# Substitutions in an antibody against a SWIM zinc finger protein

The starting design is an antibody Fv directed at a SWIM zinc finger family protein from Megasphaera. All structures and binding effects here are computed predictions, not measurements.

Target: MDLGNWRDFFSSKIYKRGERYYEEGDVSDLKCTEKQITADVYGSDIYEVTIDLDDGQVEGMDCTCPYAEQGEYCKHMVAVLLAAEDEELDEAADAGQKKASWQDILQRLSGKRKINRWI

Starting design: VH: QVQLVQSGAEVKKPGASVKVSCKAFGYTFTEYLIHWVRQAPGQGLEWVGWINPENGDTNYAQKFQGRVTMTRDTSISTAYMELSRLRSDDTAVYYCARSPINVNLLIIWGQGTMVTVSS VL: DIQMTQSPSSVSASVGDRVTIACRASESINNYLNWYQQRPGKAPQLLIYAASKLQSGVPSRFSGSGSGTDFTLTINSLQPEDFATYYCQQGRSEPVTFGGGTKLEIK

Folding the sequences together gives this model.
């Protein structure tokens, strides 16, 4: 899995559920560095999502929800990936650019500066 | 757009009852608790209780036990709070708020419903 | 029931100031402490959850700290929109309880 193809790793059902969480504003405390994306997702509990990165590759994804603890890719991971992409698109909106690729996001994060906090 | 929309202001006499509604938009109504919180004019926030819309379970603050009834209609995504045997010190703004099931965290609030109890 | 004591009850400050608001629980609530902002005539809005985590869209000038019984909300470099009333709330156990509020007024 890499940041260019992560959608292929989720079923359409899981993707739609995760998209709902993102659109409902249920992703919070989003933090992104060159090595990691972390956030909370408001579900039946507060679930913590961690996405480990290495050179544009997803080294691993974890969530504290019961489904992910069984080794599955969960809807909360989808919500966090969408939130990270949308934050990058908003930063690019002054240029009139289409949705930024994950490659663009990684270039902005890797080695030059960290995003300290998203909104 | 995720929001909670409450019914309009009410004026009641002592001894009457009031029923306030809270309609949910933009999310799955049965996945979260609805809490009720009131605020007397110029005063702080006071928890009334919650309802679980999935199963109808409730929990009421002891102060309101025996006078409050919380219900819901899942077909119209609406929660209700009924307060009986009204007295002048029940004059307050009544808020509904959405919370995860397993944590007491009031993420989204309705606009409030003013209930005035006067002779 | 867990009692929440909030201080001060009011504070007068200027734009650009740093303000600190304290909240104490009558028994340990671990990190189950939330902060809300209420502007005049509006519903409360979630500001901070789990003692120190910012809700989406909350500016970084807000921060929360503490665990157990003693908690602090800090606002760095006050802005005009920050003049409001702030409430702490414990979520550890029911009944849910709030602090008495802190009104932040422009000097």
């Amino acid at each position: 899995m890499d940041l260019g193809n992560w959608r292929d790793f989720f079923s359409s059902k899981i993707y739609k559920r995760g998209e709902r969480y993102y659109e409902e504003g249920d992703v919070s405390d989003l933090k992104c560095t060159e090595k990691q994306i972390t956030a909370d997702v408001y579900g039946s509990d507060i679930y913590e999502v961690t996405i480990d990165l290495d050179d544009g590759q997803v080294e691993g994804m974890d969530c504290t929800c019961p489904y992910a603890e069984q080794g599955e890719y969960c809807k909360h991971m989808v919500a966090v990936l969408l939130a990270a992409e949308d934050e990058e698109l908003d930063e690019a909106a002054d240029a009139g650019q289409k949705k930024a690729s994950w490659q663009d996001i990684l270039q902005r994060l890797s080695g030059k500066r960290k995003i300290n906090r998203w909104i | 757009q995720v929001q909670l929309v409450q019914s309009g202001a009410e004026v009641k006499k002592p001894g009457a009852s009031v029923k306030v509604s809270c309609k949910a938009f933009g999310y799955t109504f049965t996945e979260y608790l609805i809490h009720w919180v009131r605020q007397a004019p110029g005063q702080g926030l006071e928890w009334v209780g919650w309802i679980n819309p999935e199963n109808g379970d409730t929990n009421y603050a002891q102060k309101f036990q025996g006078r409050v009834t919380m219900t819901r209609d899942t077909s119209i995504s609406t929660a209700y709070m009924e307060l009986s045997r009204l007295r002048s010190d029940d004059t307050a703004v009544y808020y509904c708020a959405r919370s995860p099931i397993n944590v007491n965290l009031l993420i989204i609030w309705g606009q409030g419903t003013m209930v005035t109890v006067s002779s | 029931d867990i009692q929440m004591t909030q201080s001060p009850s009011s504070v007068s400050a200027s734009v650009g100031d740093r303000v600190t608001i304290a909240c104490r629980a009558s028994e340990s609530i671990n990190n189950y402490l939330n902060w809300y902002q209420q502007r005049p005539g509006k519903a409360p809005q979630l500001l901070i959850y789990a003692a120190s985590k910012l809700q989406s869209g909350v500016p970084s000038r807000f921060s929360g700290s503490g665990s157990g019984t003693d908690f602090t909300l800090t606002i760095n470099s006050l802005q005009p929109e920050d003049f409001a009333t702030y409430y702490c709330q414990q979520g550890r156990s029911e009944p849910v309880t709030f602090g008495g509020g802190t009104k932040l007024e422009i000097k």

HC and LC mark the antibody's heavy and light chains, each numbered sequentially.

Target Y42 sits among HC L105, HC I107, LC Y49 and LC Q55. CDR-H3 pairs its backbone with target S44 and forms a salt bridge to target D26. CDR-H1 reaches target E24, while CDR-L2 lies along target S28, D29 and D40.

## HC P to H at position 100

HC P100, in CDR-H3, only grazes target G43, S44 and D45. Does histidine here make the antibody a weaker binder?

Yes, it is predicted to be far weaker. No reliable pose emerges; the bulky ring may not fit beside this target loop.

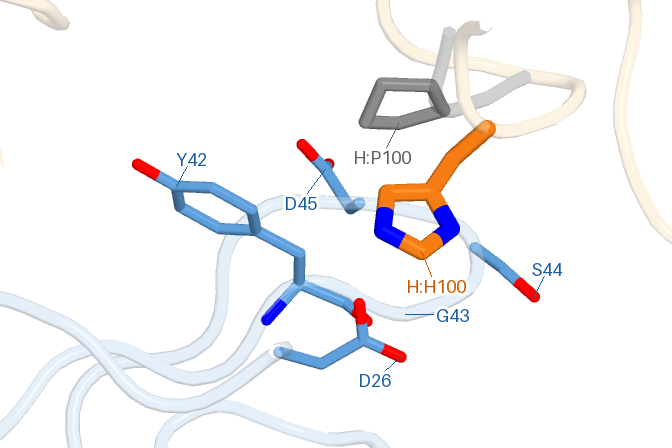
HC P to H at position 100, with the old side chain gray, the new one orange, and target residues including G43, S44 and D45 blue. The close-ups each come from a single predicted structure, whose polar contacts are dashed; the text goes by what most predictions agree on, which may be fewer bonds.

## LC Q to R at position 55

LC Q55, in CDR-L2, hydrogen-bonds to target S28 and Y42 and rests against the latter. Is the arginine candidate a poorer binder than the running best?

Yes, a much poorer one in the prediction, with no dependable pose. A long, charged side chain probably suits this polar niche badly.

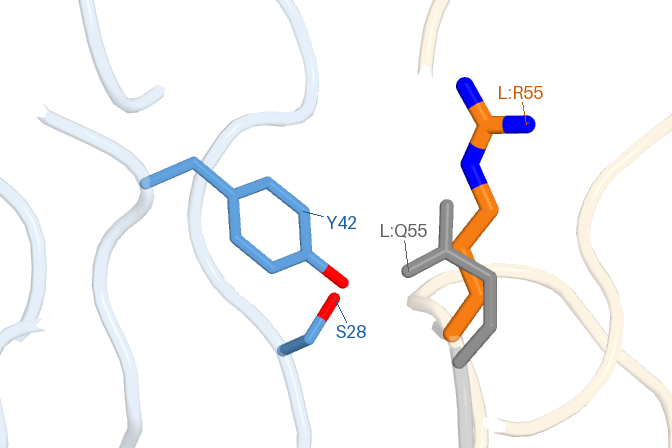
LC Q to R at position 55, with target S28 and Y42.

## HC I to P at position 101 and LC Y to H at position 49

HC I101, in CDR-H3, pairs backbones with target S44. Framework residue LC Y49 lies against target S28, D40, Y42 and I46 and hydrogen-bonds to D40. Would this candidate bind more weakly than the running best, or more strongly?

Far more weakly, the prediction suggests, and its placement is uncertain. Proline cannot donate a backbone hydrogen bond and histidine covers less surface, so either could be responsible.

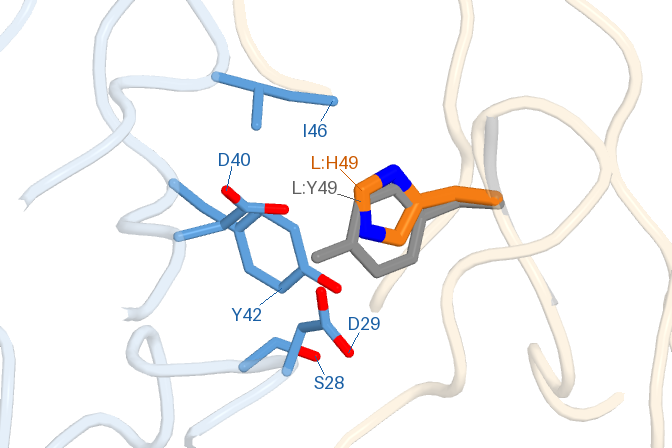
LC Y to H at position 49, laid onto the earlier design's pose, with target S28, D40, Y42 and I46.

## LC L to R at position 54

LC L54, in CDR-L2, hydrogen-bonds to target S28 through its own backbone. Would arginine strengthen the grip?

No, predicted binding stays roughly where it was, and the starting design remains the running best. The bond persists, presumably because it needs no particular side chain.

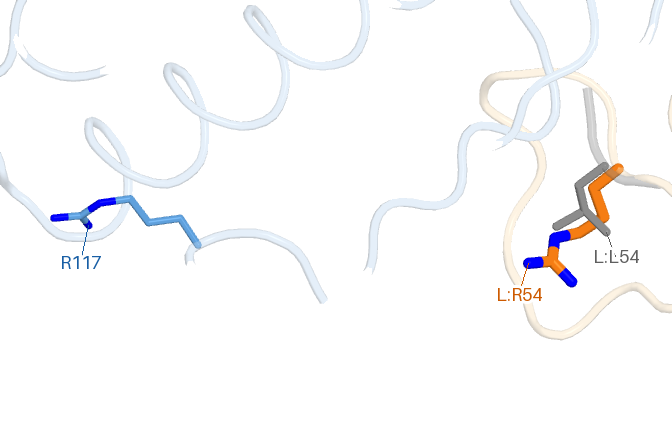
LC L to R at position 54, with target R117.

## LC K to H at position 53

LC K53, in CDR-L2, touches target D29 and D40 and forms salt bridges with target D40 and E48. Is the histidine candidate a stronger binder than the running best?

Yes, it is predicted to be stronger and is carried forward. Histidine trades the salt bridges for hydrogen bonds to target D29 and D40. LC Y49 gains a hydrogen bond to target S28, and the LC L54 backbone gains one to target D29. The shorter side chain may let the loop settle closer.

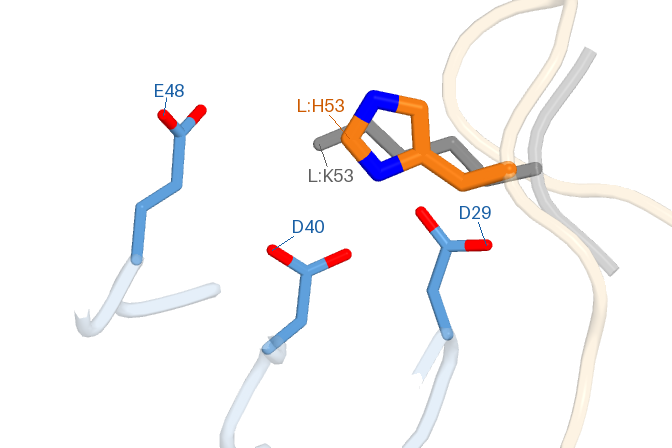
LC K to H at position 53, with target D29, D40 and E48.

## LC Q to K at position 55

LC Q55 still hydrogen-bonds to target S28 and Y42. True or false: relative to the running best, would lysine favor binding?

False; it is expected to disfavor binding. Lysine merely brushes both residues, and LC Y49 and L54 lose their bonds to target S28, although HC N102 gains contact with target S44. As with arginine, a positive charge seems a poor replacement for the amide.

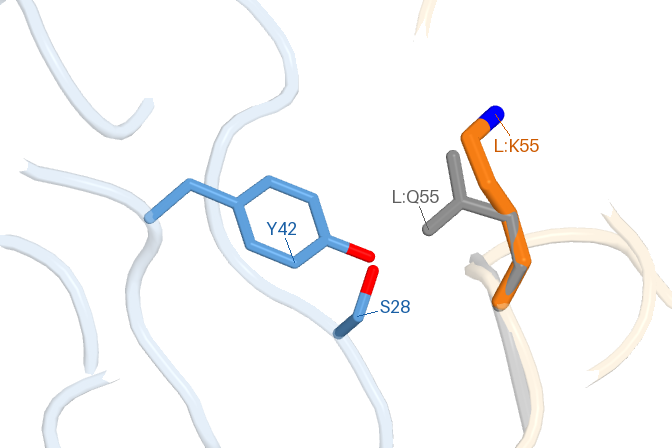
LC Q to K at position 55, with target S28 and Y42.

## HC Y to F at position 32

HC Y32, in CDR-H1, hydrogen-bonds to target D26 and the backbone of target Y42. Does phenylalanine make the antibody a weaker binder?

No, a stronger one as modelled, and this becomes the running best. The ring lies against target Y42 and G43, and HC Y27 regains contact with target E24. Snug packing may be worth more here than the hydroxyl's bonds.

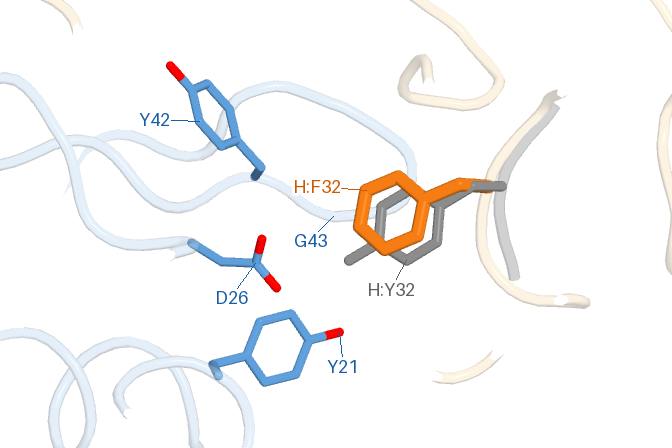
HC Y to F at position 32, with target D26, Y42 and G43.

## HC Y to Q at position 27 and LC L to Y at position 54

HC Y27, in CDR-H1, leans on target E24, while the LC L54 backbone bonds to target S28 and D29. Is this candidate a poorer binder than the running best?

No, it is predicted to be better, and both substitutions are kept. HC Q27 hydrogen-bonds to target R20 and, through its backbone, target E24. HC Q1 gains a bond to target E23, as do HC V2 and T28 to target E24. LC Y54 keeps the backbone bonds to target D29, but LC positions 54 to 56 lose their bonds to target S28. The new polar network along the target helix may explain the gain, though neither substitution is tested alone.

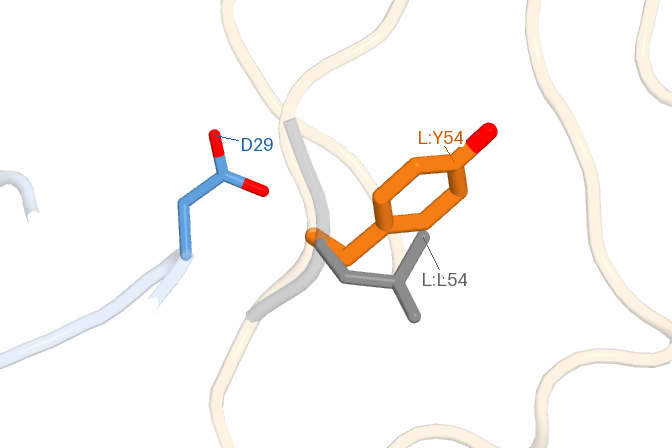
LC L to Y at position 54, with target D29.

## HC P to Q at position 100

HC P100 still only skims target G43, S44 and D45. Would the glutamine candidate bind more weakly than the running best, or more strongly?

Much more weakly, by prediction. Glutamine hydrogen-bonds to the backbone of target Y42 and G43, yet HC Q1, V2 and Q27 lose contacts with the target helix. Making room for it may shift the whole heavy chain.

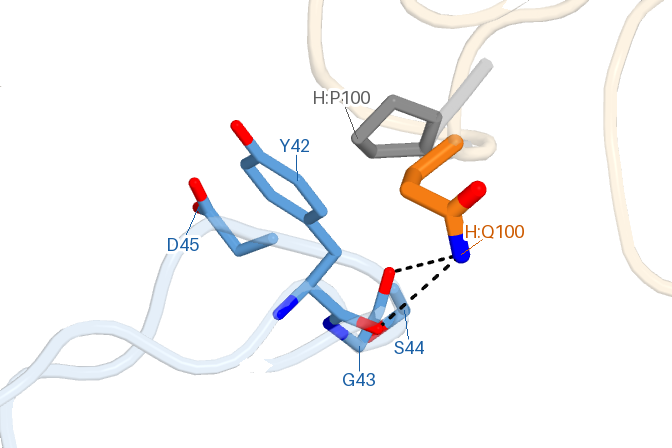
HC P to Q at position 100, with target Y42, G43, S44 and D45.

## HC P to A at position 100

Would alanine in place of HC P100, with its faint touch on that same target loop, strengthen the grip?

No, it weakens the predicted grip, though less drastically. Alanine grazes target G43 and S44, so contacts explain little. Proline's rigidity may help shape CDR-H3.

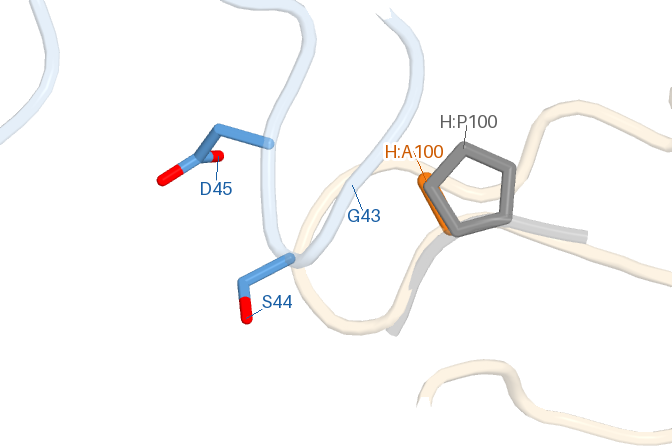
HC P to A at position 100, with target G43, S44 and D45.

## HC F to Y at position 32 and HC R to S at position 98

HC F32 rests on target Y42 and G43, and HC R98, in CDR-H3, forms salt bridges with target E24 and D26. Is this candidate a stronger binder than the running best?

No, it is computed to be far weaker, without a trustworthy pose. Tyrosine allows a pose in earlier designs, so the lost charge is the likelier cause, though it is not isolated.

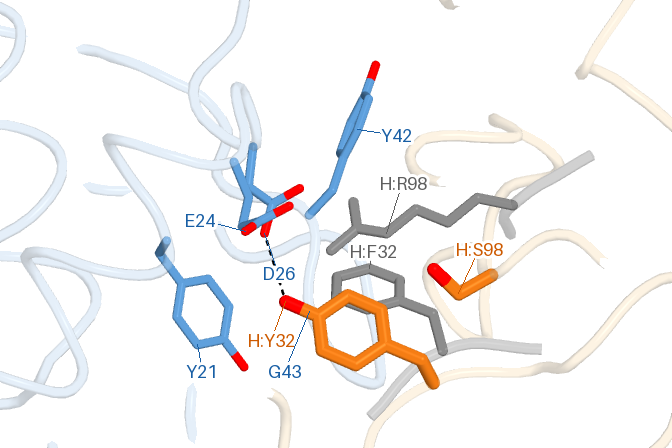
HC F to Y at position 32 and R to S at position 98, with target E24, D26, Y42 and G43.

## HC I to Y at position 101

HC I101 touches target S44 and pairs with its backbone. True or false: relative to the running best, would tyrosine favor binding?

False; it is predicted to disfavor binding. Both contacts survive, but HC V2 loses its backbone bond to target E24. Local contacts do not explain the decline.

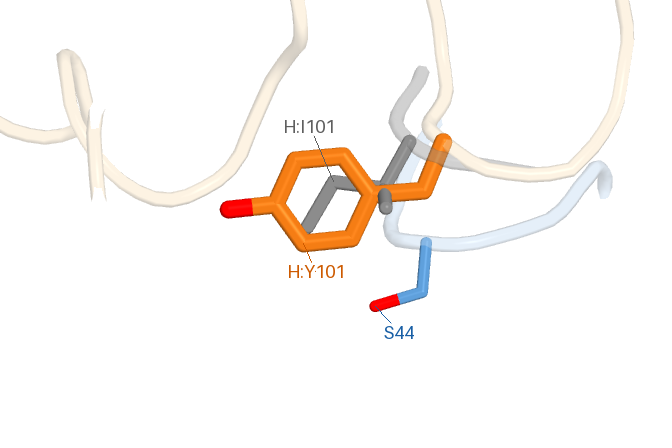
HC I to Y at position 101, with target S44.

## HC R to K at position 98 and LC Y to K at position 54

HC R98 pairs with target E24 and D26, and the LC Y54 backbone bonds to target D29. Do lysines here make the antibody a weaker binder?

No, predicted binding is about unchanged, and the running best stays. HC K98 keeps only the bridge to target D26, and HC V103 loses contact with target I46, while LC positions 54 to 56 regain bonds to target S28. Gains and losses may cancel.

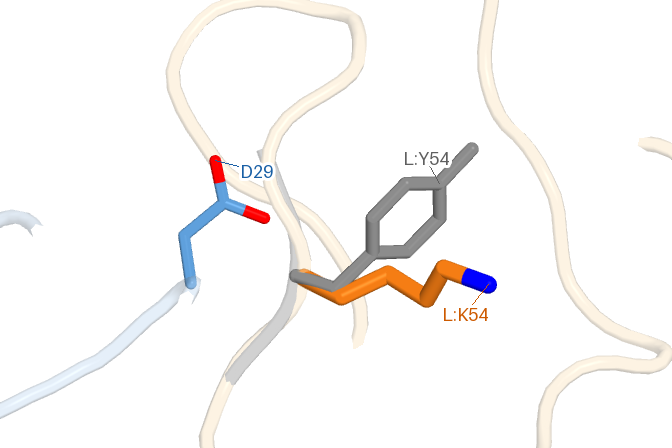
LC Y to K at position 54, with target D29.

## LC Y to L at position 49

LC Y49 spans target S28, D40, Y42 and I46, hydrogen-bonding to the first two. Is the leucine candidate a poorer binder than the running best?

Yes, a poorer one as modelled. Leucine reaches only target Y42 and I46, suggesting that this partly polar patch needs both ring and hydroxyl.

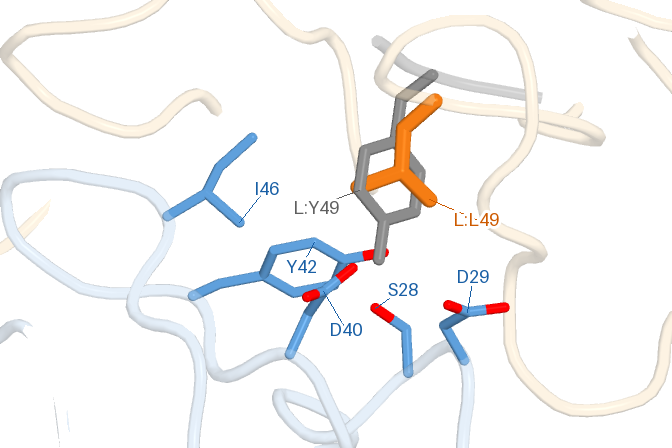
LC Y to L at position 49, with target S28, D40, Y42 and I46.

## The resulting design

The best design overall carries HC Y to Q at position 27, HC Y to F at position 32, LC K to H at position 53 and LC L to Y at position 54. It is predicted to bind far better than the start, with moderate confidence in its interface.

Final design: VH: QVQLVQSGAEVKKPGASVKVSCKAFGQTFTEFLIHWVRQAPGQGLEWVGWINPENGDTNYAQKFQGRVTMTRDTSISTAYMELSRLRSDDTAVYYCARSPINVNLLIIWGQGTMVTVSS VL: DIQMTQSPSSVSASVGDRVTIACRASESINNYLNWYQQRPGKAPQLLIYAASHYQSGVPSRFSGSGSGTDFTLTINSLQPEDFATYYCQQGRSEPVTFGGGTKLEIK

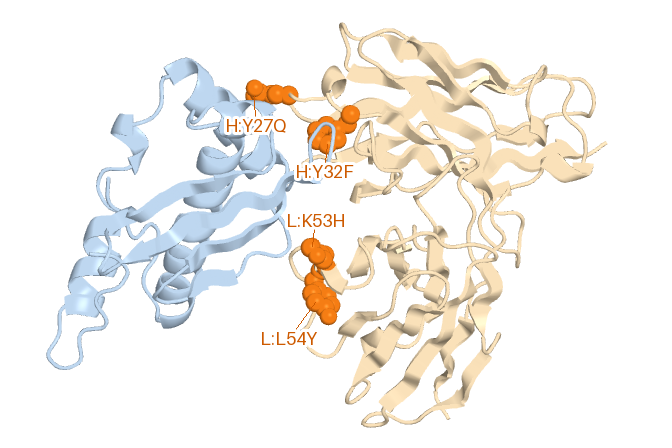
The final complex, with the target pale blue, the antibody pale orange and the substituted side chains as orange spheres.

## What does this target want from a binder?

The predictions favor surrounding target Y42 with nonpolar HC F32, L105 and I107, alongside tyrosine at LC 49 and glutamine at LC 55. For the acidic residues nearby, they favor a positive charge at HC 98 but hydrogen-bonding histidine at LC 53. Glutamine at HC 27 appears to suit the target helix, although it is only tested with tyrosine at LC 54, a seemingly tolerant position that binds through its backbone.

Beside the target's S44 loop, the predictions favor keeping proline at HC 100 and isoleucine at HC 101. They disfavor bulk at HC 100, positive charge at LC 55 and a smaller side chain at LC 49.